# Design review: a minibinder for a DUF2267 domain-containing protein

The target is a bacterial DUF2267 domain-containing protein.

Target sequence: MPMPMEYQHASEEFERFLADARDTAGLGTRNQTYTVVQSVLLTFRRRLDVHQAIRFAQVLPPVLRAIFIADWDTTVPPVPFTDRETLAREVQALRPHHNFATAASITDVATALRRHVDMAKFKAVLARLPEGAAAFWHVADPERT

Starting binder: MPPRFRELAAELSELLRRGELKASNPEARRLLQEMAQIAAANRDQPELERIADDFYYRFFGRD

Co-folded model of the target and the binder:
């Protein structure tokens, strides 16, 4: 069996995602965007145990899947989901001198990420995760309401 | 290249030369933020993003 196309094109897909997220968030560079994306993913990951995190990671594009599980101390127990404002402040608090995240960063990253995943699989996995997981990635869609 | 972007590049290069392009320097952060905003406003000049990213990478403190 040949290597799956997603692995053959993983870097190109990641670059397209970063450009989309950069433009969605109004950020200046891809490296600034990476830091914001990582901070959003890490804030979400803190709410999941290892089994839940593996289920979620399976719906991510390959490079984002790798970022999601990198440098993880799995002995630290998960914390509960909180209100949106508190989650946004946690995102901003990661690397506070280098991170250009805003109160809108979770929404901006979610908006971009939803364009780069299979939404049926994404929604299905979120329904199996702790309370608050689906709300974390929710984006109001005027065309769908 | 917008003239303000060129001025920012000169200022950031000087901070880099003096070892002051770092996270503990609020001036460096402010100059970087302004440079990034100009790059975002000028997507038709992709070299602006590349230059801003080079300074951001150095500011980020990869040893």
């Amino acid at each position: 069996m040949p290597m799956p196309m997603e692995y053959q094109h993983a870097s190109e897909e990641f670059e397209r995602f970063l450009a989309d997220a950069r433009d969605t968030a109004g950020l200046g560079t891809r490296n600034q965007t990476y830091t914001v994306v990582q901070s959003v993913l890490l804030t979400f990951r803190r709410r999941l145990d290892v089994h839940q995190a593996i289920r979620f990671a399976q719906v991510l594009p390959p490079v984002l899947r790798a970022i999601f599980i990198a440098d993880w101390d799995t002995t630290v127990p998960p914390v509960p989901f909180t209100d949106r404002e508190t989650l946004a402040r946690e995102v901003q608090a990661l690397r506070p001198h280098h991170n250009f995240a805003t109160a809108a960063s979770i929404t901006d990253v979610a908006t971009a990420l939803r364009r780069h995943v299979d939404m049926a699989k994404f929604k299905a996995v979120l329904a199996r995760l702790p309370e608050g997981a689906a709300a974390f990635w929710h984006v109001a869609d005027p065309e769908r309401t | 290249m917008p003239p303000r972007f060129r001025e920012l590049a000169a200022e950031l290069s000087e901070l880099l030369r003096r070892g002051e392009l770092k996270a503990s320097n609020p001036e460096a952060r402010r100059l970087l933020q302004e440079m990034a905003q100009i790059a975002a406003a000028n997507r038709d000049q992709p070299e602006l993003e590349r230059i801003a990213d080079d300074f951001y990478y150095r500011f980020f403190g990869r040893d």

All structures and outcomes here are computed predictions, with no experimental confirmation.

## 1. Glu49 to Trp, Phe59 to Lys

The predicted binding outlook for this pair is strongly negative. In the parent's third helix, Glu49 forms salt bridges with target Arg22 and Arg30, while Phe59 rests against target His98. The mutant cannot be placed reliably, plausibly because it removes an acid facing arginines and trades an aromatic contact for a positive charge.

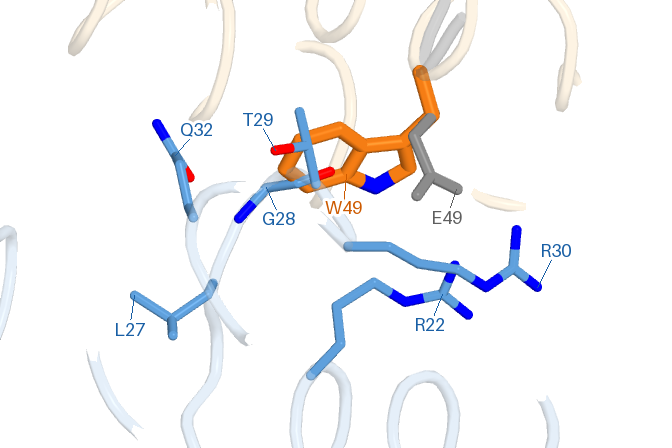
Glu49 to Trp on the parent's pose, with the old side chain gray, the new one orange, and target residues including Arg22 and Arg30 blue. Only one of the repeated predictions is pictured each time, with dashes for its possible hydrogen bonds; the description keeps to bonds found in a majority of the models.

## 2. Gln33 to Ile, Glu49 to Gln, Asp53 to Tyr

On this prediction, these mutations would make binding much weaker. The parent's Gln33 touches target Phe100, and its Asp53 hydrogen-bonds to target Thr29 and Asn31. No dependable complex emerges: binder Gln49 cannot form salt bridges, and Tyr53 may be too bulky for its polar site.

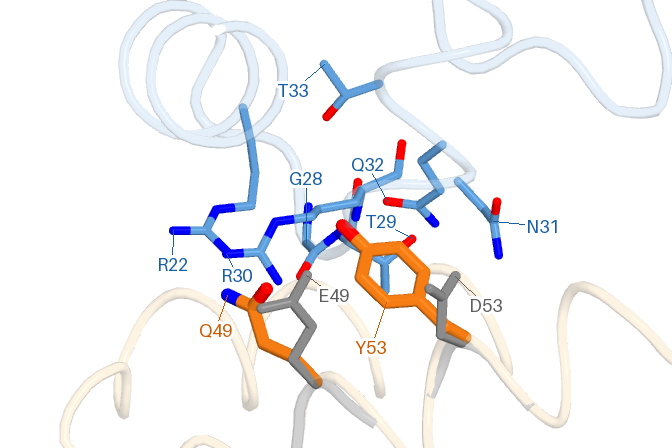
Asp53 to Tyr and Glu49 to Gln, overlaid near target Arg22, Thr29 and Asn31.

## 3. Arg29 to Leu, Asp53 to Glu, Tyr57 to Ala

It would seem that this set leaves predicted affinity far lower. Binder Arg29 and Tyr57 only graze target His97 and Asn31, respectively, so suspicion falls on Asp53. Glutamate keeps the charge but may overreach the hydrogen-bond partners, though the mutant's placement is too uncertain to tell.

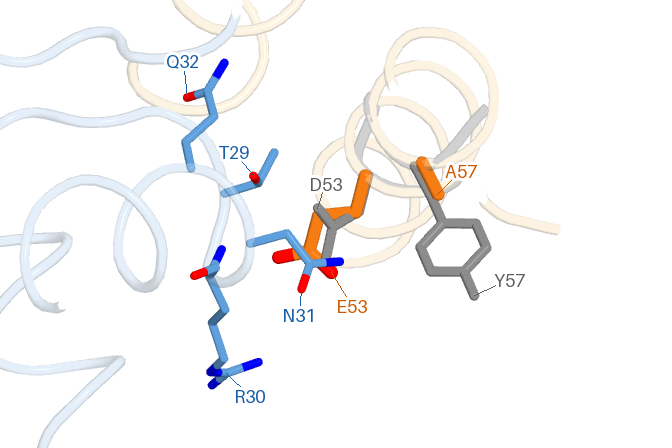
Asp53 to Glu and Tyr57 to Ala, overlaid near target Thr29 and Asn31.

## 4. Ala40 to Arg, Tyr56 to Arg, Phe59 to Leu

With these mutations, the binder is expected to bind much less strongly. The parent's Tyr56 lies against target Asn31, Gln32 and Phe100, and its Ala40 skims the target loop from Gly26 to Gly28. Losing aromatic rings or crowding that loop could explain why no convincing complex forms.

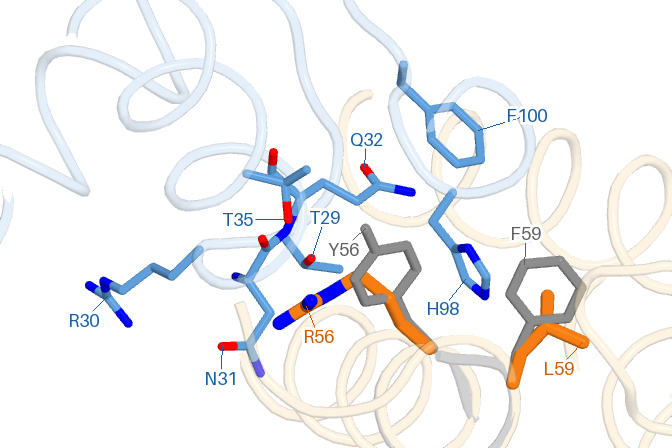
Tyr56 to Arg and Phe59 to Leu, overlaid near target Gln32, His98 and Phe100.

## 5. Arg29 to Lys, Ala36 to Leu

Upon these second-helix mutations, the modelled complex forms more readily. Binder Ala36 hardly reaches target Gly28 and Gln32, whereas Leu36 packs against both and against Phe100, probably filling a gap. Binder Lys29 also meets target Phe100 and hydrogen-bonds to the Pro96 backbone. Either mutation may contribute, and this mutant becomes the parent.

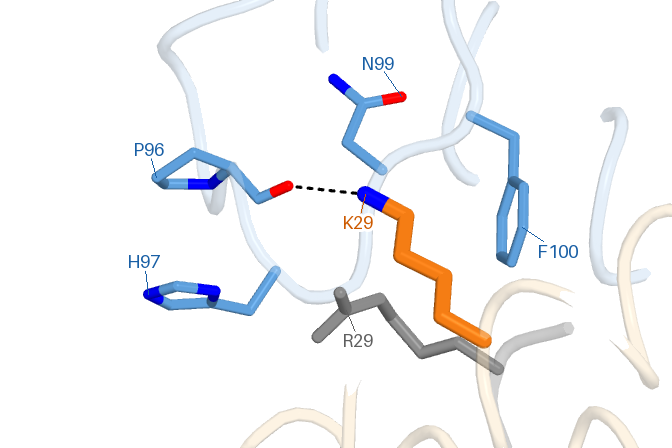
Arg29 to Lys beside target Pro96, His97 and Phe100.

## 6. Glu49 to Leu, Phe60 to Thr

The computed outlook for binding is sharply negative. Leucine cannot replace the salt bridge from binder Glu49 to target Arg22, and threonine offers less surface than Phe60, which leans on target Arg95 and His98. The mutant has no trustworthy binding position.

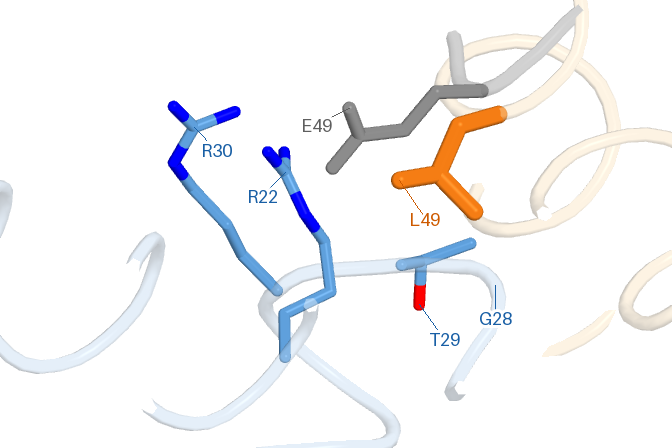
Glu49 to Leu, overlaid near target Arg22, Thr29 and Arg30.

## 7. Tyr56 to Phe, Tyr57 to Val

As predicted here, this pair would make binding much stronger. Binder Phe56 gives up hydrogen bonds to target Thr35 and the His98 backbone, but keeps its packing and extends it to Thr35. Binder Val57 settles against target Asn31, which tyrosine only brushed. Elsewhere, binder Lys29 bonds to the target's Asn99 backbone, and binder Phe60 reaches target Thr35. Close nonpolar fit may matter more here than the hydroxyl, and both mutations carry forward.

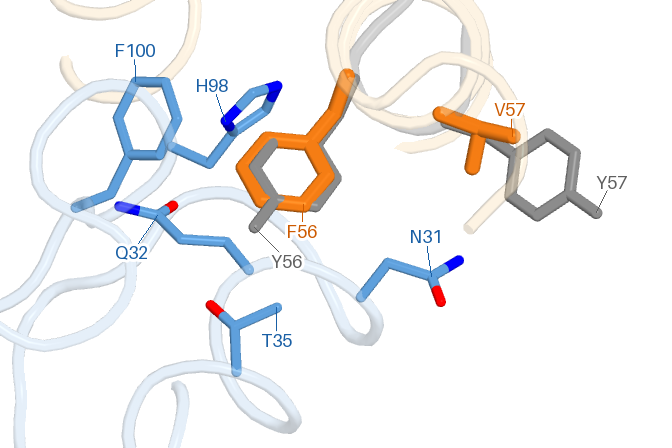
Tyr56 to Phe and Tyr57 to Val beside target Asn31, Thr35 and Phe100.

## 8. Phe56 to Tyr, Phe60 to Val

These mutations appear to leave computed affinity far lower. Binder Phe56 and Phe60 both contact target Thr35 in the parent, but neither replacement holds any lasting contact, and binder Lys29 loses its bond to target Asn99. The restored hydroxyl may fit poorly, although the earlier parents accommodate it.

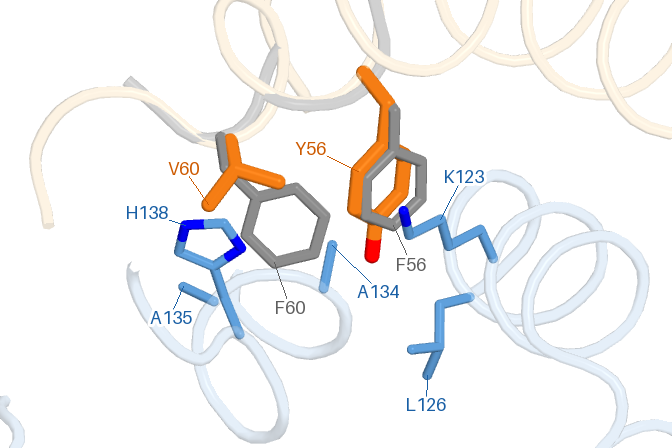
Phe56 to Tyr and Phe60 to Val, with the parent overlaid on the mutant's pose near target Lys123, Leu126 and His138.

## 9. Lys29 to Arg, Phe59 to Tyr, Phe60 to Val

So mutated, the binder is predicted to bind more strongly. Binder Arg29 and Tyr59 both pack against target His97 and Phe100, and Tyr59 adds a hydrogen bond to the His97 backbone. Binder Val60 keeps target His98 but loses Thr35, while binder Ala23 lets go of target His97. The new loop contacts seem to outweigh these losses, and Val60 is evidently tolerable in this setting. This mutant becomes the parent.

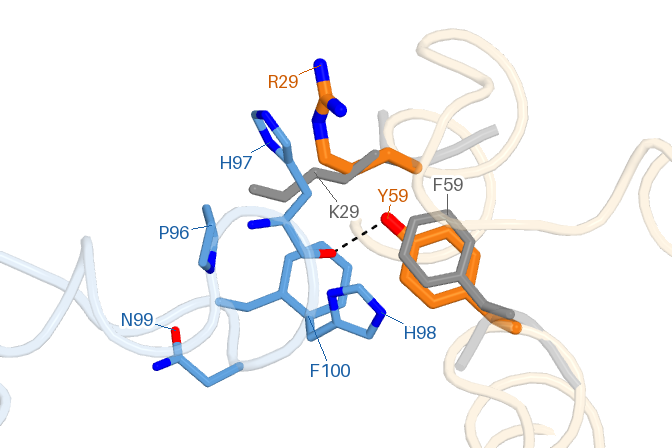
Lys29 to Arg and Phe59 to Tyr beside target His97, His98 and Phe100.

## 10. Asp44 to Glu, Arg62 to Gly

After these mutations, the modelled complex forms about as readily. Both positions lie in binder loops and make no persistent target contact before or after, which likely explains the indifference. The parent is kept.

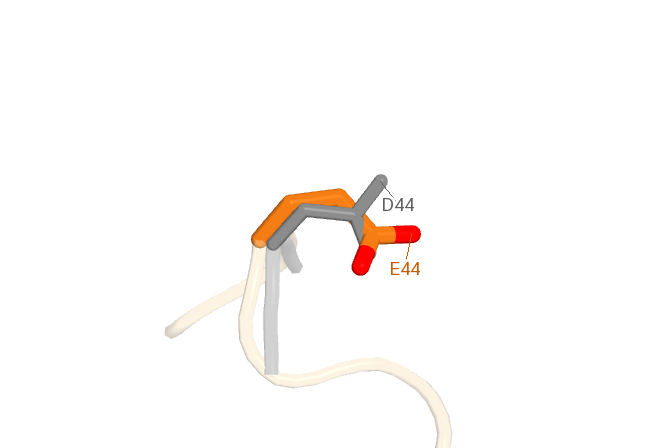
Asp44 to Glu, with no target residue near enough to draw.

## 11. Arg43 to Gly, Glu49 to Lys, Asp53 to Leu

The binding forecast for this set is strongly negative. The parent's loop residue Arg43 forms a salt bridge with target Asp23 and a hydrogen bond to the Leu27 backbone. The mutant, which docks without confidence, removes this side chain and both third-helix acids at the interface, and its Lys49 may repel target Arg22.

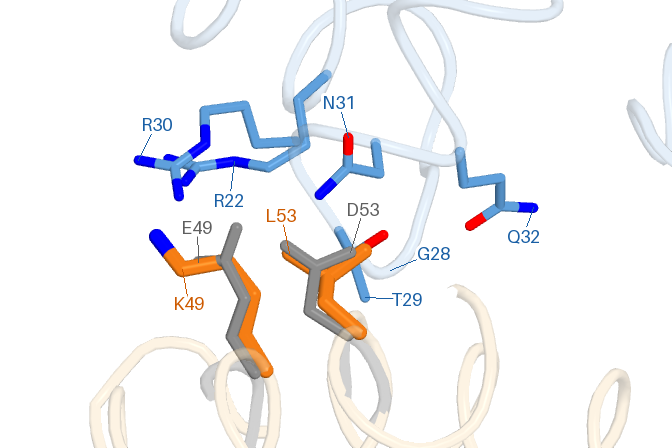
Asp53 to Leu and Glu49 to Lys, overlaid near target Arg22, Thr29 and Asn31.

## 12. Leu36 to Glu, Glu49 to Gly

By this prediction, the pair would weaken binding greatly. Binder Glu36 gains hydrogen bonds to target Gly28 and Thr29, but Gly49 forfeits the salt bridge to target Arg22. Binder Ala23, Leu32 and Arg43 also lose packing. The new bonds apparently cannot repay those losses and the possible cost of burying a charge.

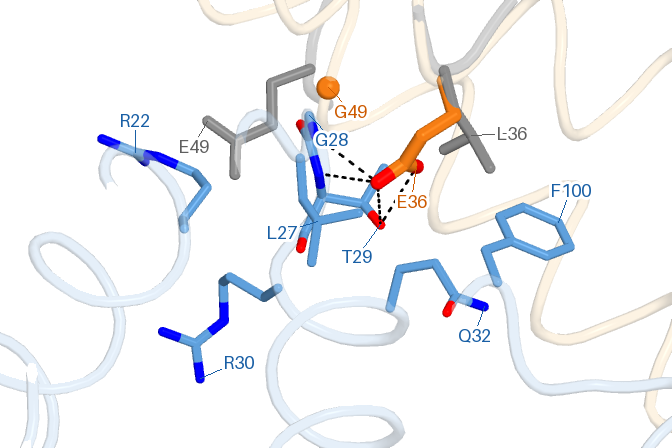
Leu36 to Glu and Glu49 to Gly beside target Arg22, Gly28 and Thr29.

## 13. Gln33 to Asp, Asp63 to Gln

It seems that these mutations leave modelled affinity much lower. Binder positions 32 and 33 lose target Phe100, while binder Arg29 and Ala40 part from target His97 and Leu27. Position 63 has no stable contact either way, so the short, charged Asp33, a poor partner for an aromatic ring, is the likelier cause.

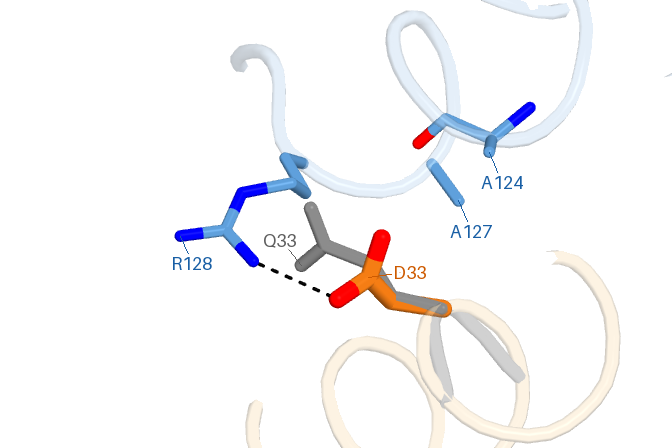
Gln33 to Asp, with the parent overlaid on the mutant's pose near target Ala124, Ala127 and Arg128.

## 14. Leu32 to Ala, Phe56 to Trp, Asp63 to Thr

Changed in this way, the binder is expected to hold the target far less strongly. The parent's Leu32 and Phe56 both touch target Phe100. Alanine may fall short of that ring and tryptophan may overfill the site, but there is no reliable structure to check.

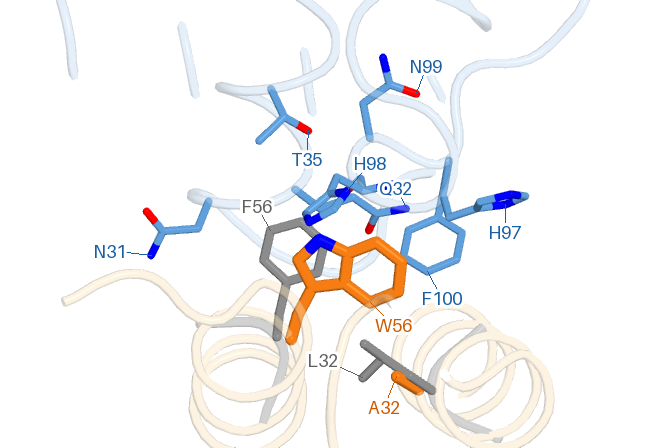
Phe56 to Trp and Leu32 to Ala, overlaid near target Thr35, His98 and Phe100.

## 15. Ala52 to Ser, Phe56 to Gln

Upon these mutations, the predicted complex forms much less readily. Binder Ala52 only brushes target Thr29, so the likelier problem is replacing the well-packed Phe56 ring with a flexible amide. The mutant's own contacts are uncertain.

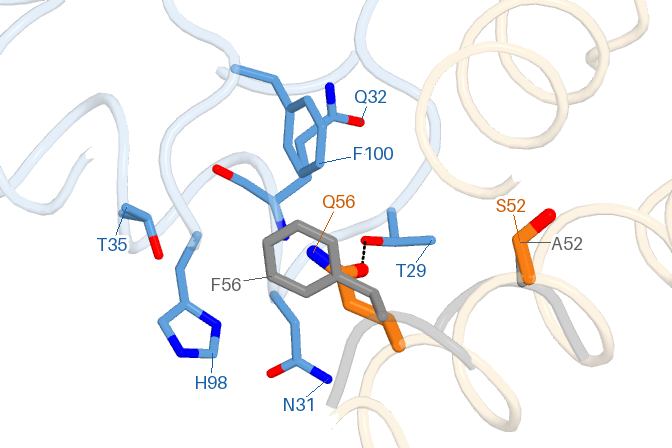
Phe56 to Gln and Ala52 to Ser near target Thr29, Gln32 and Phe100.

## 16. Arg43 to Trp, Ala52 to Thr

The predicted binding outlook is heavily negative. Tryptophan cannot reproduce the salt bridge from binder Arg43 to target Asp23, and the binder's branched Thr52 may crowd target Thr29. No credible binding mode emerges.

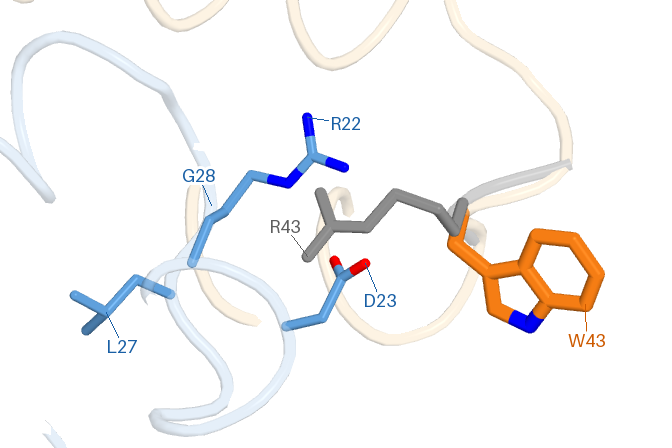
Arg43 to Trp, overlaid near target Arg22, Asp23 and Leu27.

## 17. Arg43 to Gln, Asp53 to Asn

On this prediction, these mutations would make binding far weaker. Both replacements are polar, yet the mutant cannot be placed with confidence. Binder Gln43 lacks the charge that pairs with target Asp23, and Asn53 swaps an acceptor for a donor, perhaps upsetting the bonds to target Thr29 and Asn31.

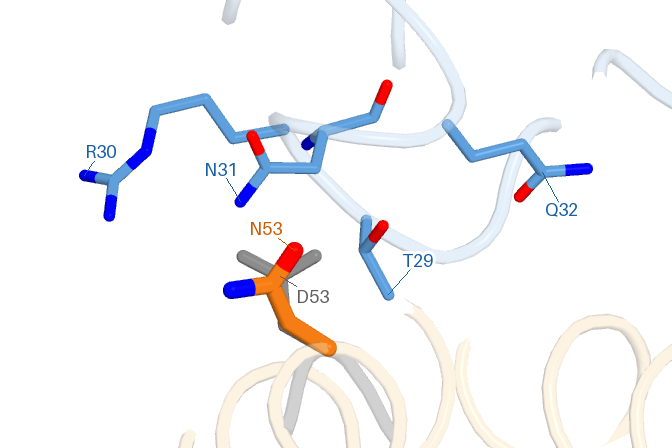
Asp53 to Asn, overlaid near target Thr29 and Asn31.

## What the predictions favor

Mutant 9 ranks best, with predicted binding far stronger than the starting binder's. It differs from the start by carrying Leu36, Phe56, Val57, Tyr59 and Val60.

Final binder: MPPRFRELAAELSELLRRGELKASNPEARRLLQEMLQIAAANRDQPELERIADDFFVRYVGRD

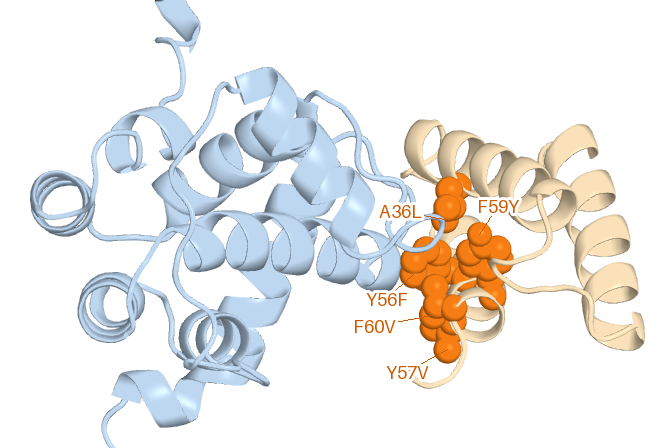
The final complex, with the target pale blue, the binder pale orange and side chains that differ from the start as orange spheres.

The predictions favor a charged anchor on the binder: Arg43 for target Asp23, Glu49 for target Arg22, and the short acid Asp53 for target Thr29 and Asn31. Beside it, they favor snug nonpolar packing, with binder Leu36 and Phe56 against target Gln32 and Phe100, and binder Val57 against target Asn31. The target loop bearing His97, His98 and Phe100 is best covered by binder Arg29, Leu32, Gln33, Val60 and the hydrogen-bonding aromatic Tyr59.

They disfavor neutralizing the anchor, lengthening Asp53, placing acids at binder positions 33 or 36, and putting larger or more polar residues at 56. Binder loop positions 44 and 62 appear tolerant. Every mutant combines mutations, so each single-position preference remains an inference.